A glutamate on one strand of a bacterial DUF2442 domain-containing protein set the character of this binding site, placing a negative charge directly between a leucine and a phenylalanine. The binder was a nanobody of 119 residues, altered by a script. Nothing was tested at the bench: all structures and effects on binding were computed predictions.

Target sequence: MIKIIQAETIGQHQLRLVFSDGTQGTYDFGKIIARNTVLTQALNDPVFFNAHFIELGALCWKNGLEFSPTALHRELQDMGKLTETQKAA

Starting nanobody: QWQLVESGGGLVQAGGSLRLSCTASGFTFSDYNMGWYRQTAGNEREWVAFIFRSGRTFYADSVKGRFTISRDNAKNTVYLQMNSLKPEDTAVYYCAAYDPSSLDVILYWGQGTPVTVSS

Computed backbone of the complex, before any changes:
Amino acid sequence: MIKIIQAETIGQHQLRLVFSDGTQGTYDFGKIIARNTVLTQALNDPVFFNAHFIELGALCWKNGLEFSPTALHRELQDMGKLTETQKAA
Amino acid sequence: QWQLVESGGGLVQAGGSLRLSCTASGFTFSDYNMGWYRQTAGNEREWVAFIFRSGRTFYADSVKGRFTISRDNAKNTVYLQMNSLKPEDTAVYYCAAYDPSSLDVILYWGQGTPVTVSS
């Protein structure tokens, strides 16, 4: 089962996600935020956006927002945006 | 067909307590993140508290230390214990359910339960 093992803010509404299968990619939350829901409006505050965390291998924020790791992985894969995580020395 | 039904609202004096309940049906309750929002007239709904399917809880700063969210998965029920109530807590309180399994970011809402805190 695919899990997110690391998430790092790298830009406005952009996170670099590292997955348990050895892949990584940058996910842009711009489309999700444009839906302008009560949950996603909080992501427009950069302090709140940066306060993401990983719970049970899923990407979360404290207001209840949670994204499936397999859904994020699949979308990055379908866009051709997954790469292999570079091997450490 | 799924439903969220809130109860426990009412009129209470400042400093008092209320316990809100929200009972869910028609979905696998233990798979959902559950929470409470509130709304005053002319304003957007504001986040109050959330409990994740893992059991981890978070609170808005305005209620931290006074409100406690909990869930009973056997009863398909989420609770909000509201202590030390203030007049600014006056609002309609809405139960919310979030399915984390997709990227659609859909919140499901109850009908709301009004809470009035008199001074």

Numbering runs sequentially along each chain, with no antibody scheme. That glutamate, the target's Glu66, was met by all three binder loops: Asn33 in CDR1, Arg53 in CDR2, and Tyr98 and Pro100 in CDR3. Each variant was built from and compared with the working design, the best one so far.

## Asn33Asp and Arg53Phe

In the Asn33Asp and Arg53Phe variant, predicted recognition of the target was far poorer. Asn33 had hydrogen-bonded to the target's Glu66 and Gly64 backbone, while Arg53 had formed a salt bridge with Glu66. No reliable pose emerged, but removing a positive charge and adding a negative one beside a glutamate probably turned attraction into repulsion.

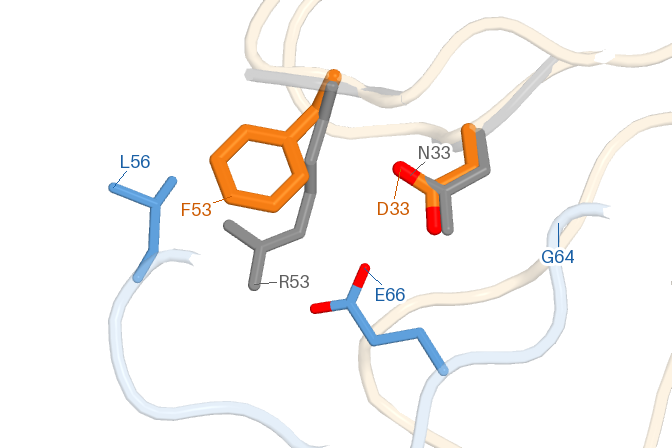
Arg53Phe and Asn33Asp laid onto the earlier pose near target Leu56, Gly64 and Glu66, with old side chains gray, new ones orange and target residues blue. In every panel, a dashed line is a polar contact in that particular model; the description keeps to bonds found in a majority of the models.

## Phe50Leu and Leu103Phe

With Phe50Leu and Leu103Phe, modelled binding deteriorated sharply versus the working design. Phe50 had rested against target Asn63 and Gly64, and Leu103 among target Phe67, Ala71, Leu72 and Glu75. The variant could not be placed with confidence, so lost coverage at 50 and crowding at 103 were only possibilities.

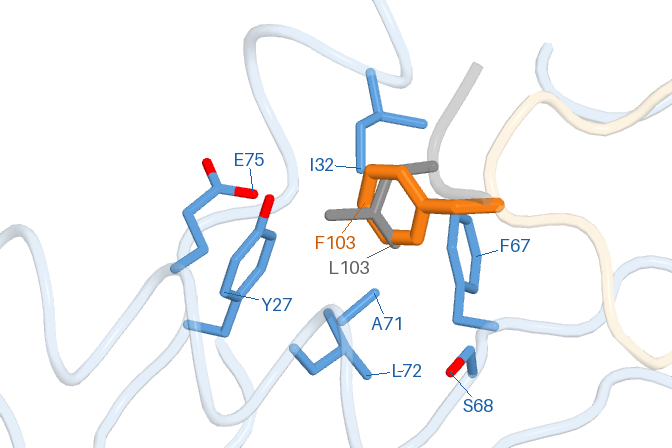
Leu103Phe beside target Phe67, Ala71, Leu72 and Glu75.

## Asn33Ser and Phe50Tyr

Predicted affinity for the Asn33Ser and Phe50Tyr variant went down. Serine kept the hydrogen bond to target Glu66 but lost the one to the Gly64 backbone, while tyrosine touched the same residues as phenylalanine. Elsewhere, binder Val105 gained target Leu65 and binder Leu103 lost target Leu72. Either change could have been responsible.

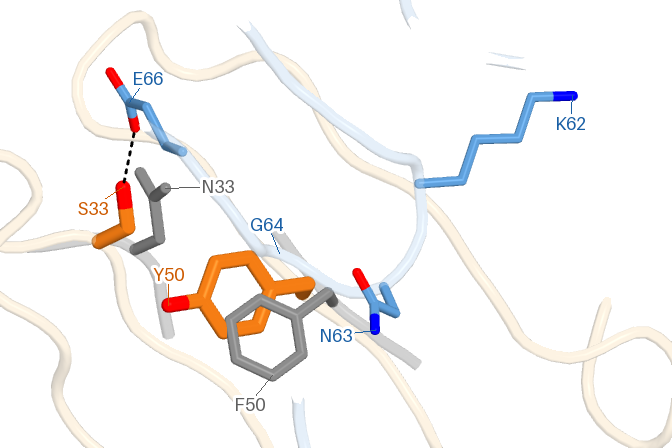
Phe50Tyr and Asn33Ser near target Asn63, Gly64 and Glu66.

## Asn33Thr and Val105Ala

Asn33Thr and Val105Ala in the binder weakened computed binding. Threonine, like serine, held target Glu66 but missed Gly64, hinting that asparagine was better shaped to bridge them. Alanine traded valine's packing against target Leu39, Thr40 and Phe67 for a backbone hydrogen bond to Thr37. The two effects could not be separated.

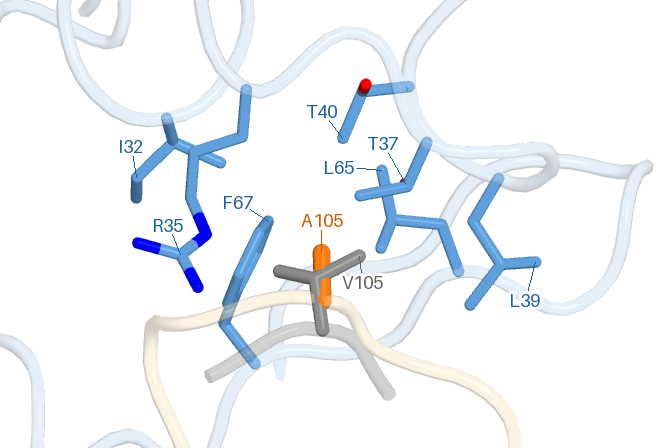
Val105Ala among target Thr37, Leu39, Thr40 and Phe67.

## Phe52Leu and Val105Gln

With Phe52Leu and Val105Gln, the complex was expected to form much less readily. Phe52 had covered target Phe53, Cys60, Lys62 and Gly64, and Val105 had sat by target Leu39 and Phe67. The new pose was uncertain, though a long, polar glutamine plausibly fitted badly among those greasy neighbours.

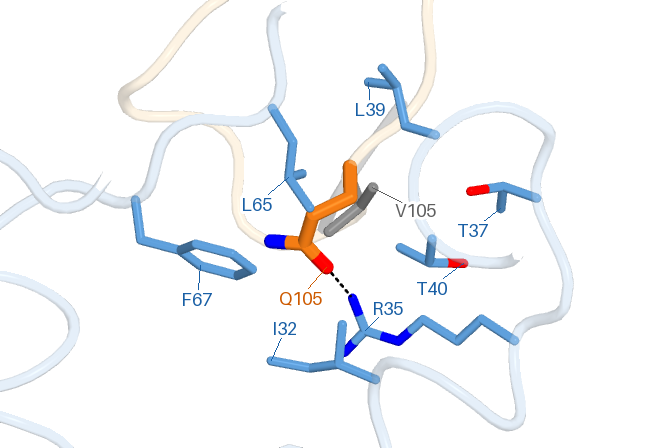
Val105Gln beside target Leu39, Thr40 and Phe67.

## Phe52Leu

The predicted effect of Phe52Leu alone was negative. Again there was no dependable pose, but leucine probably could not replace a flat ring against target Phe53 and Gly64. The loss was smaller than with Val105Gln included, suggesting that glutamine had done harm of its own.

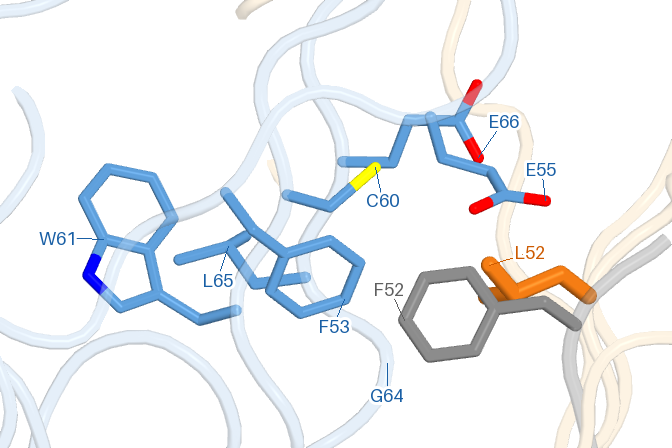
Phe52Leu near target Phe53, Cys60 and Gly64.

## Tyr98Leu and Leu103Ile

In the Tyr98Leu and Leu103Ile variant, modelled recognition was much poorer. Tyr98 had lain against target Leu39, Leu65 and Glu66 and hydrogen-bonded to the Glu66 backbone. Leucine's shorter reach, or isoleucine's earlier branching beside the target helix, might have mattered, but no trustworthy pose showed which.

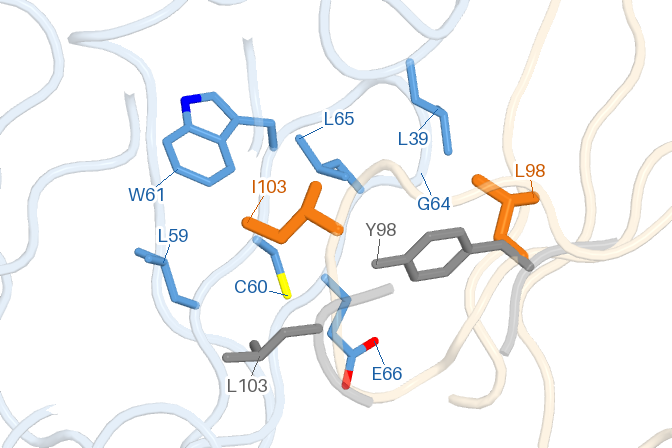
Leu103Ile and Tyr98Leu laid onto the earlier pose, with target Leu39, Leu65 and Glu66.

## Phe50Leu and Tyr98Thr

With Phe50Leu and Tyr98Thr, computed binding fell far below that of the working design, still the starting nanobody. Both changes removed rings that had covered the target from Asn63 to Glu66. The smaller replacements may have left gaps, although their positions could not be established.

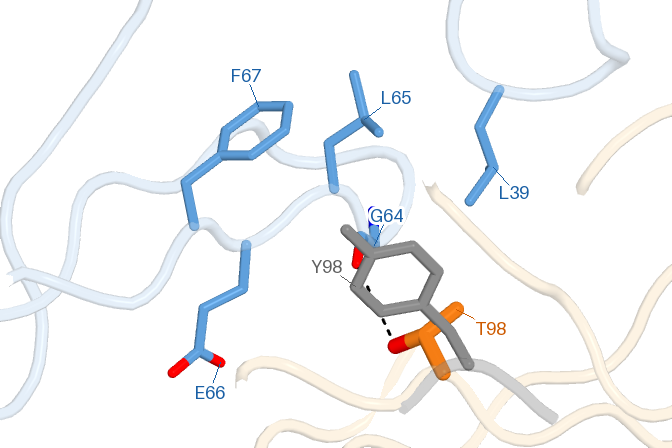
Tyr98Thr beside target Leu39, Leu65 and Glu66.

## Pro100Gly and Val105Ala

Predicted affinity for the Pro100Gly and Val105Ala variant went up, and both changes were carried forward. Gly100 gave up proline's packing against target Glu66 but kept the backbone hydrogen bond with Ser68. Ala105 retained only target Phe67, while binder Trp47 gained a hydrogen bond to the target's Lys62 backbone.

Smaller residues may have let CDR3 settle more comfortably. Val105Ala had also appeared in a losing pair, a reminder that a pair's result need not describe each member.

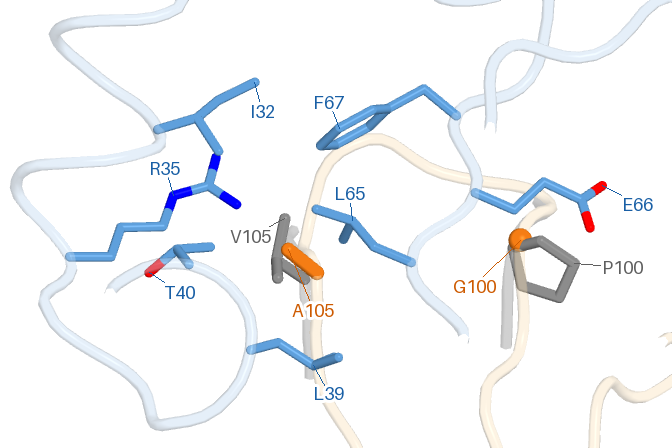
Val105Ala and Pro100Gly near target Leu39, Glu66 and Phe67.

## Tyr98Met

Tyr98Met in the binder strengthened predicted binding and joined the working design. Methionine kept the packing against target Leu39, Gly64, Leu65 and Glu66 without tyrosine's hydrogen bond, and binder Trp47 lost its new bond too. Those contacts did not explain the gain. Perhaps a long, flexible chain fitted better than a ring while reaching farther than leucine or threonine, which had been tried only in pairs.

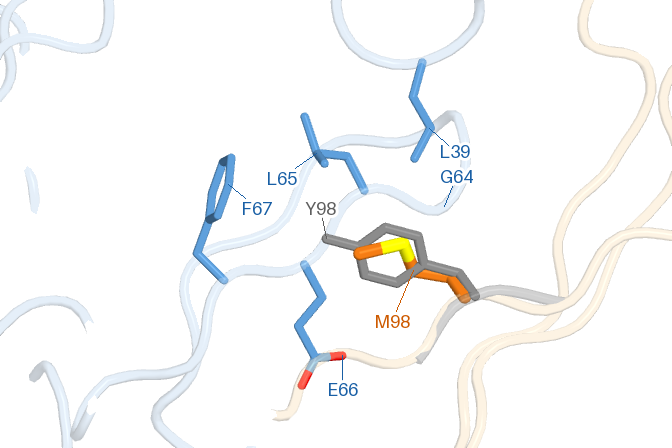
Tyr98Met among target Leu39, Gly64, Leu65 and Glu66.

## Tyr32Leu and Ala105Gly

With Tyr32Leu and Ala105Gly, the complex was expected to form more readily, and both changes were kept. Binder position 32 had no lasting target contact before or after. Gly105 left target Phe67 and hydrogen-bonded through its backbone to Thr37, while binder Trp47 bonded to the target's Asn63 backbone. Glycine may have eased the loop's approach, though an indirect contribution from Leu32 remained possible.

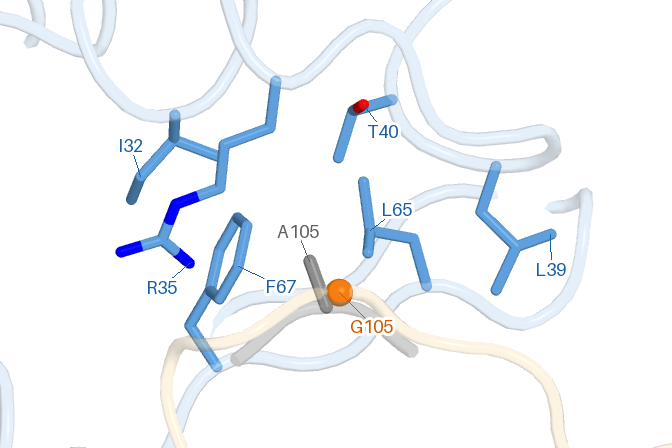
Ala105Gly beside target Arg35, Leu39, Thr40 and Phe67.

## Arg53Ile and Ser54Ile

The modelled effect of Arg53Ile and Ser54Ile on binding was strongly negative. Ile53 still touched target Leu56 but lost the salt bridge to Glu66. Ile54 stayed against target Glu55 and Leu56, with only its backbone available for hydrogen bonding. Greasy side chains probably made poor partners for this acidic patch.

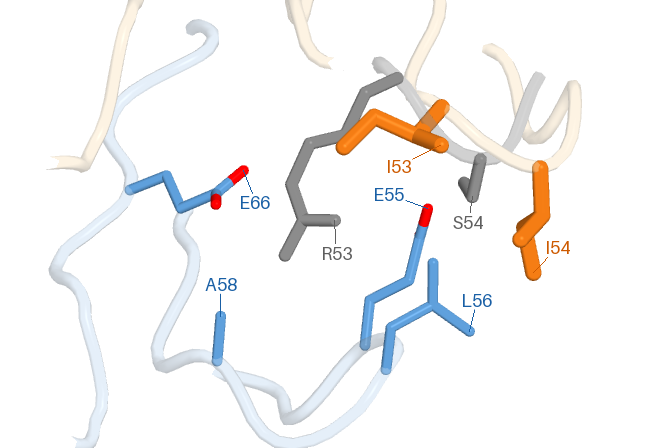
Arg53Ile and Ser54Ile near target Glu55, Leu56 and Glu66.

## Gly105Gln and Leu107Lys

In the Gly105Gln and Leu107Lys variant, predicted recognition was far poorer. Glutamine lost the backbone bond to target Thr37 and merely grazed Arg35 and Leu39. Lysine abandoned leucine's hold on target Val38 and Leu39. Both bulk at 105 and charge beside a hydrophobic patch were plausible causes.

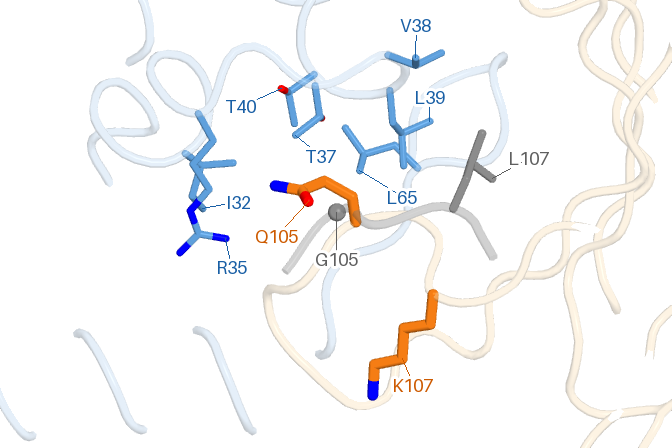
Gly105Gln and Leu107Lys beside target Arg35, Thr37, Val38 and Leu39.

## Phe50Tyr and Ser102Arg

With Phe50Tyr and Ser102Arg, computed binding deteriorated greatly versus the working design. Tyr50 kept target Gly64 but lost Asn63, as did binder Trp47. Ser102 had shared a backbone hydrogen bond with target Ser68, whereas arginine found no stable partner. With separate regions disturbed, neither change could be singled out.

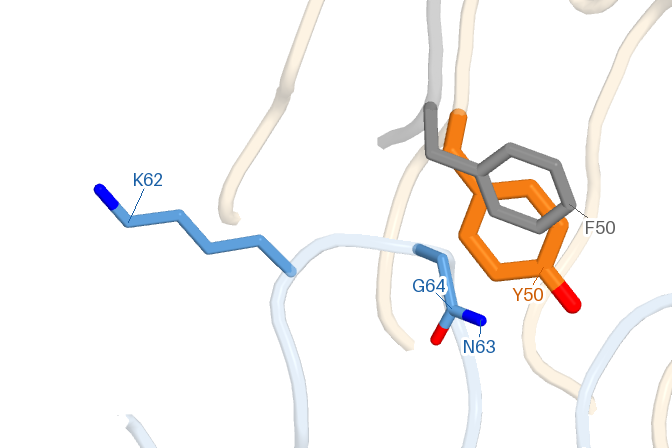
Phe50Tyr near target Lys62, Asn63 and Gly64.

## Phe50Tyr

Predicted affinity for Phe50Tyr alone went down steeply. The ring still lay against target Asn63 and Gly64, but binder Trp47 lost its hold on Asn63, and binder Phe52 slipped off target Lys62. The added hydroxyl apparently unsettled its neighbours, enough to hurt this design without Ser102Arg.

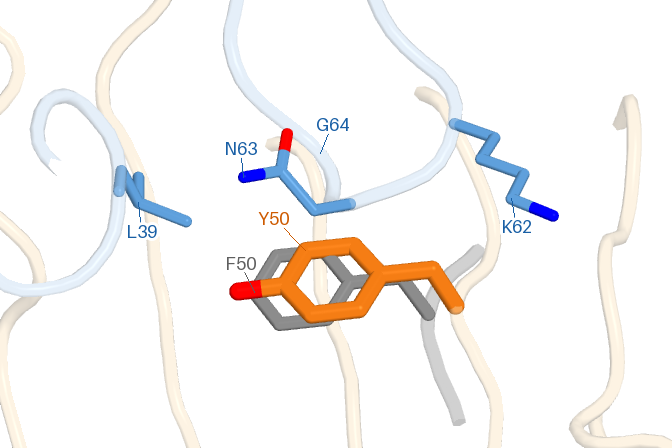
Phe50Tyr with target Leu39, Lys62, Asn63 and Gly64.

## Ser102Arg and Leu107Tyr

Ser102Arg and Leu107Tyr in the binder greatly weakened modelled binding. Arg102 again lost the bond to target Ser68. Tyr107 preserved the packing against target Val38 and Leu39 and bonded to the Asn63 backbone, while binder Trp47 lost its bond there. Arginine may have distorted the loop, or tyrosine may have displaced Trp47.

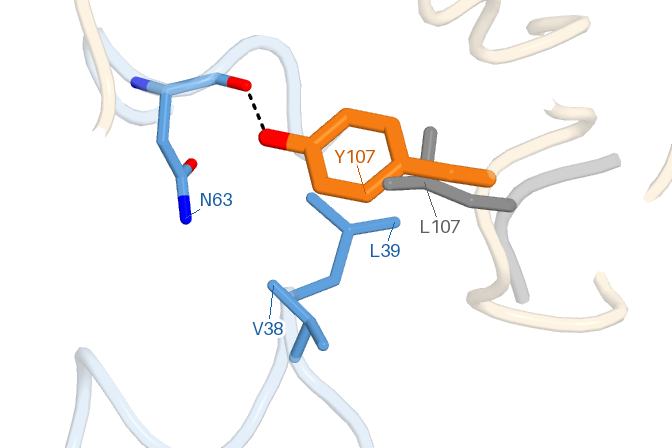
Leu107Tyr beside target Val38, Leu39 and Asn63.

## The final design and its lessons

The best design carried Tyr32Leu, Tyr98Met, Pro100Gly and Val105Gly. Its predicted binding was far better than the starting nanobody's, and its interface was modelled with confidence.

Final nanobody: QWQLVESGGGLVQAGGSLRLSCTASGFTFSDLNMGWYRQTAGNEREWVAFIFRSGRTFYADSVKGRFTISRDNAKNTVYLQMNSLKPEDTAVYYCAAMDGSSLDGILYWGQGTPVTVSS

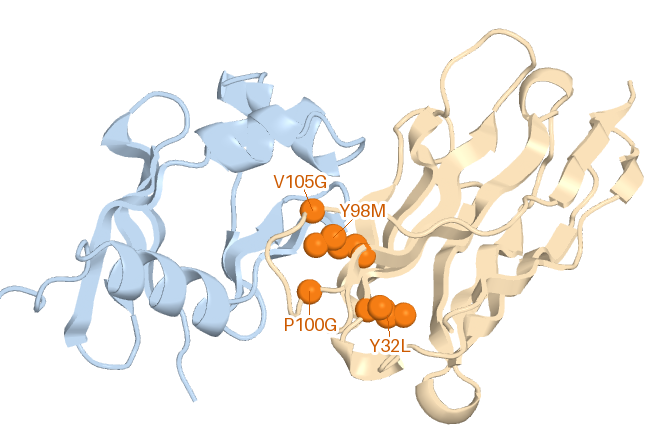
The final complex, with the target pale blue, the binder pale orange and side chains that differ from the start as orange spheres.

The predictions favored polar and positive partners for the target's glutamates: binder Asn33 and Arg53 for Glu66, and binder Ser54 and Arg56 for Glu55. Beside these, they favored phenylalanines at binder positions 50 and 52, covering the target around Gly64. Tyrosine at 50 and leucine at 52 each did harm alone.

In CDR3, they favored flexible methionine at 98 and, on evidence from paired changes, glycines at 100 and 105. The backbones of binder Gly100 and Ser102 held target Ser68, and that of Gly105 held target Thr37. Binder Leu103 supplied hydrophobic cover for target Phe67 and the adjoining helix, as Leu107 did for target Val38 and Leu39.

Other binder choices to avoid appeared only in losing pairs, so each was less certain: aspartate, serine or threonine at 33, leucine at 50, hydrophobic residues at 53 and 54, shorter side chains at 98, arginine at 102, glutamine at 105, and the replacements tried for the leucines at 103 and 107.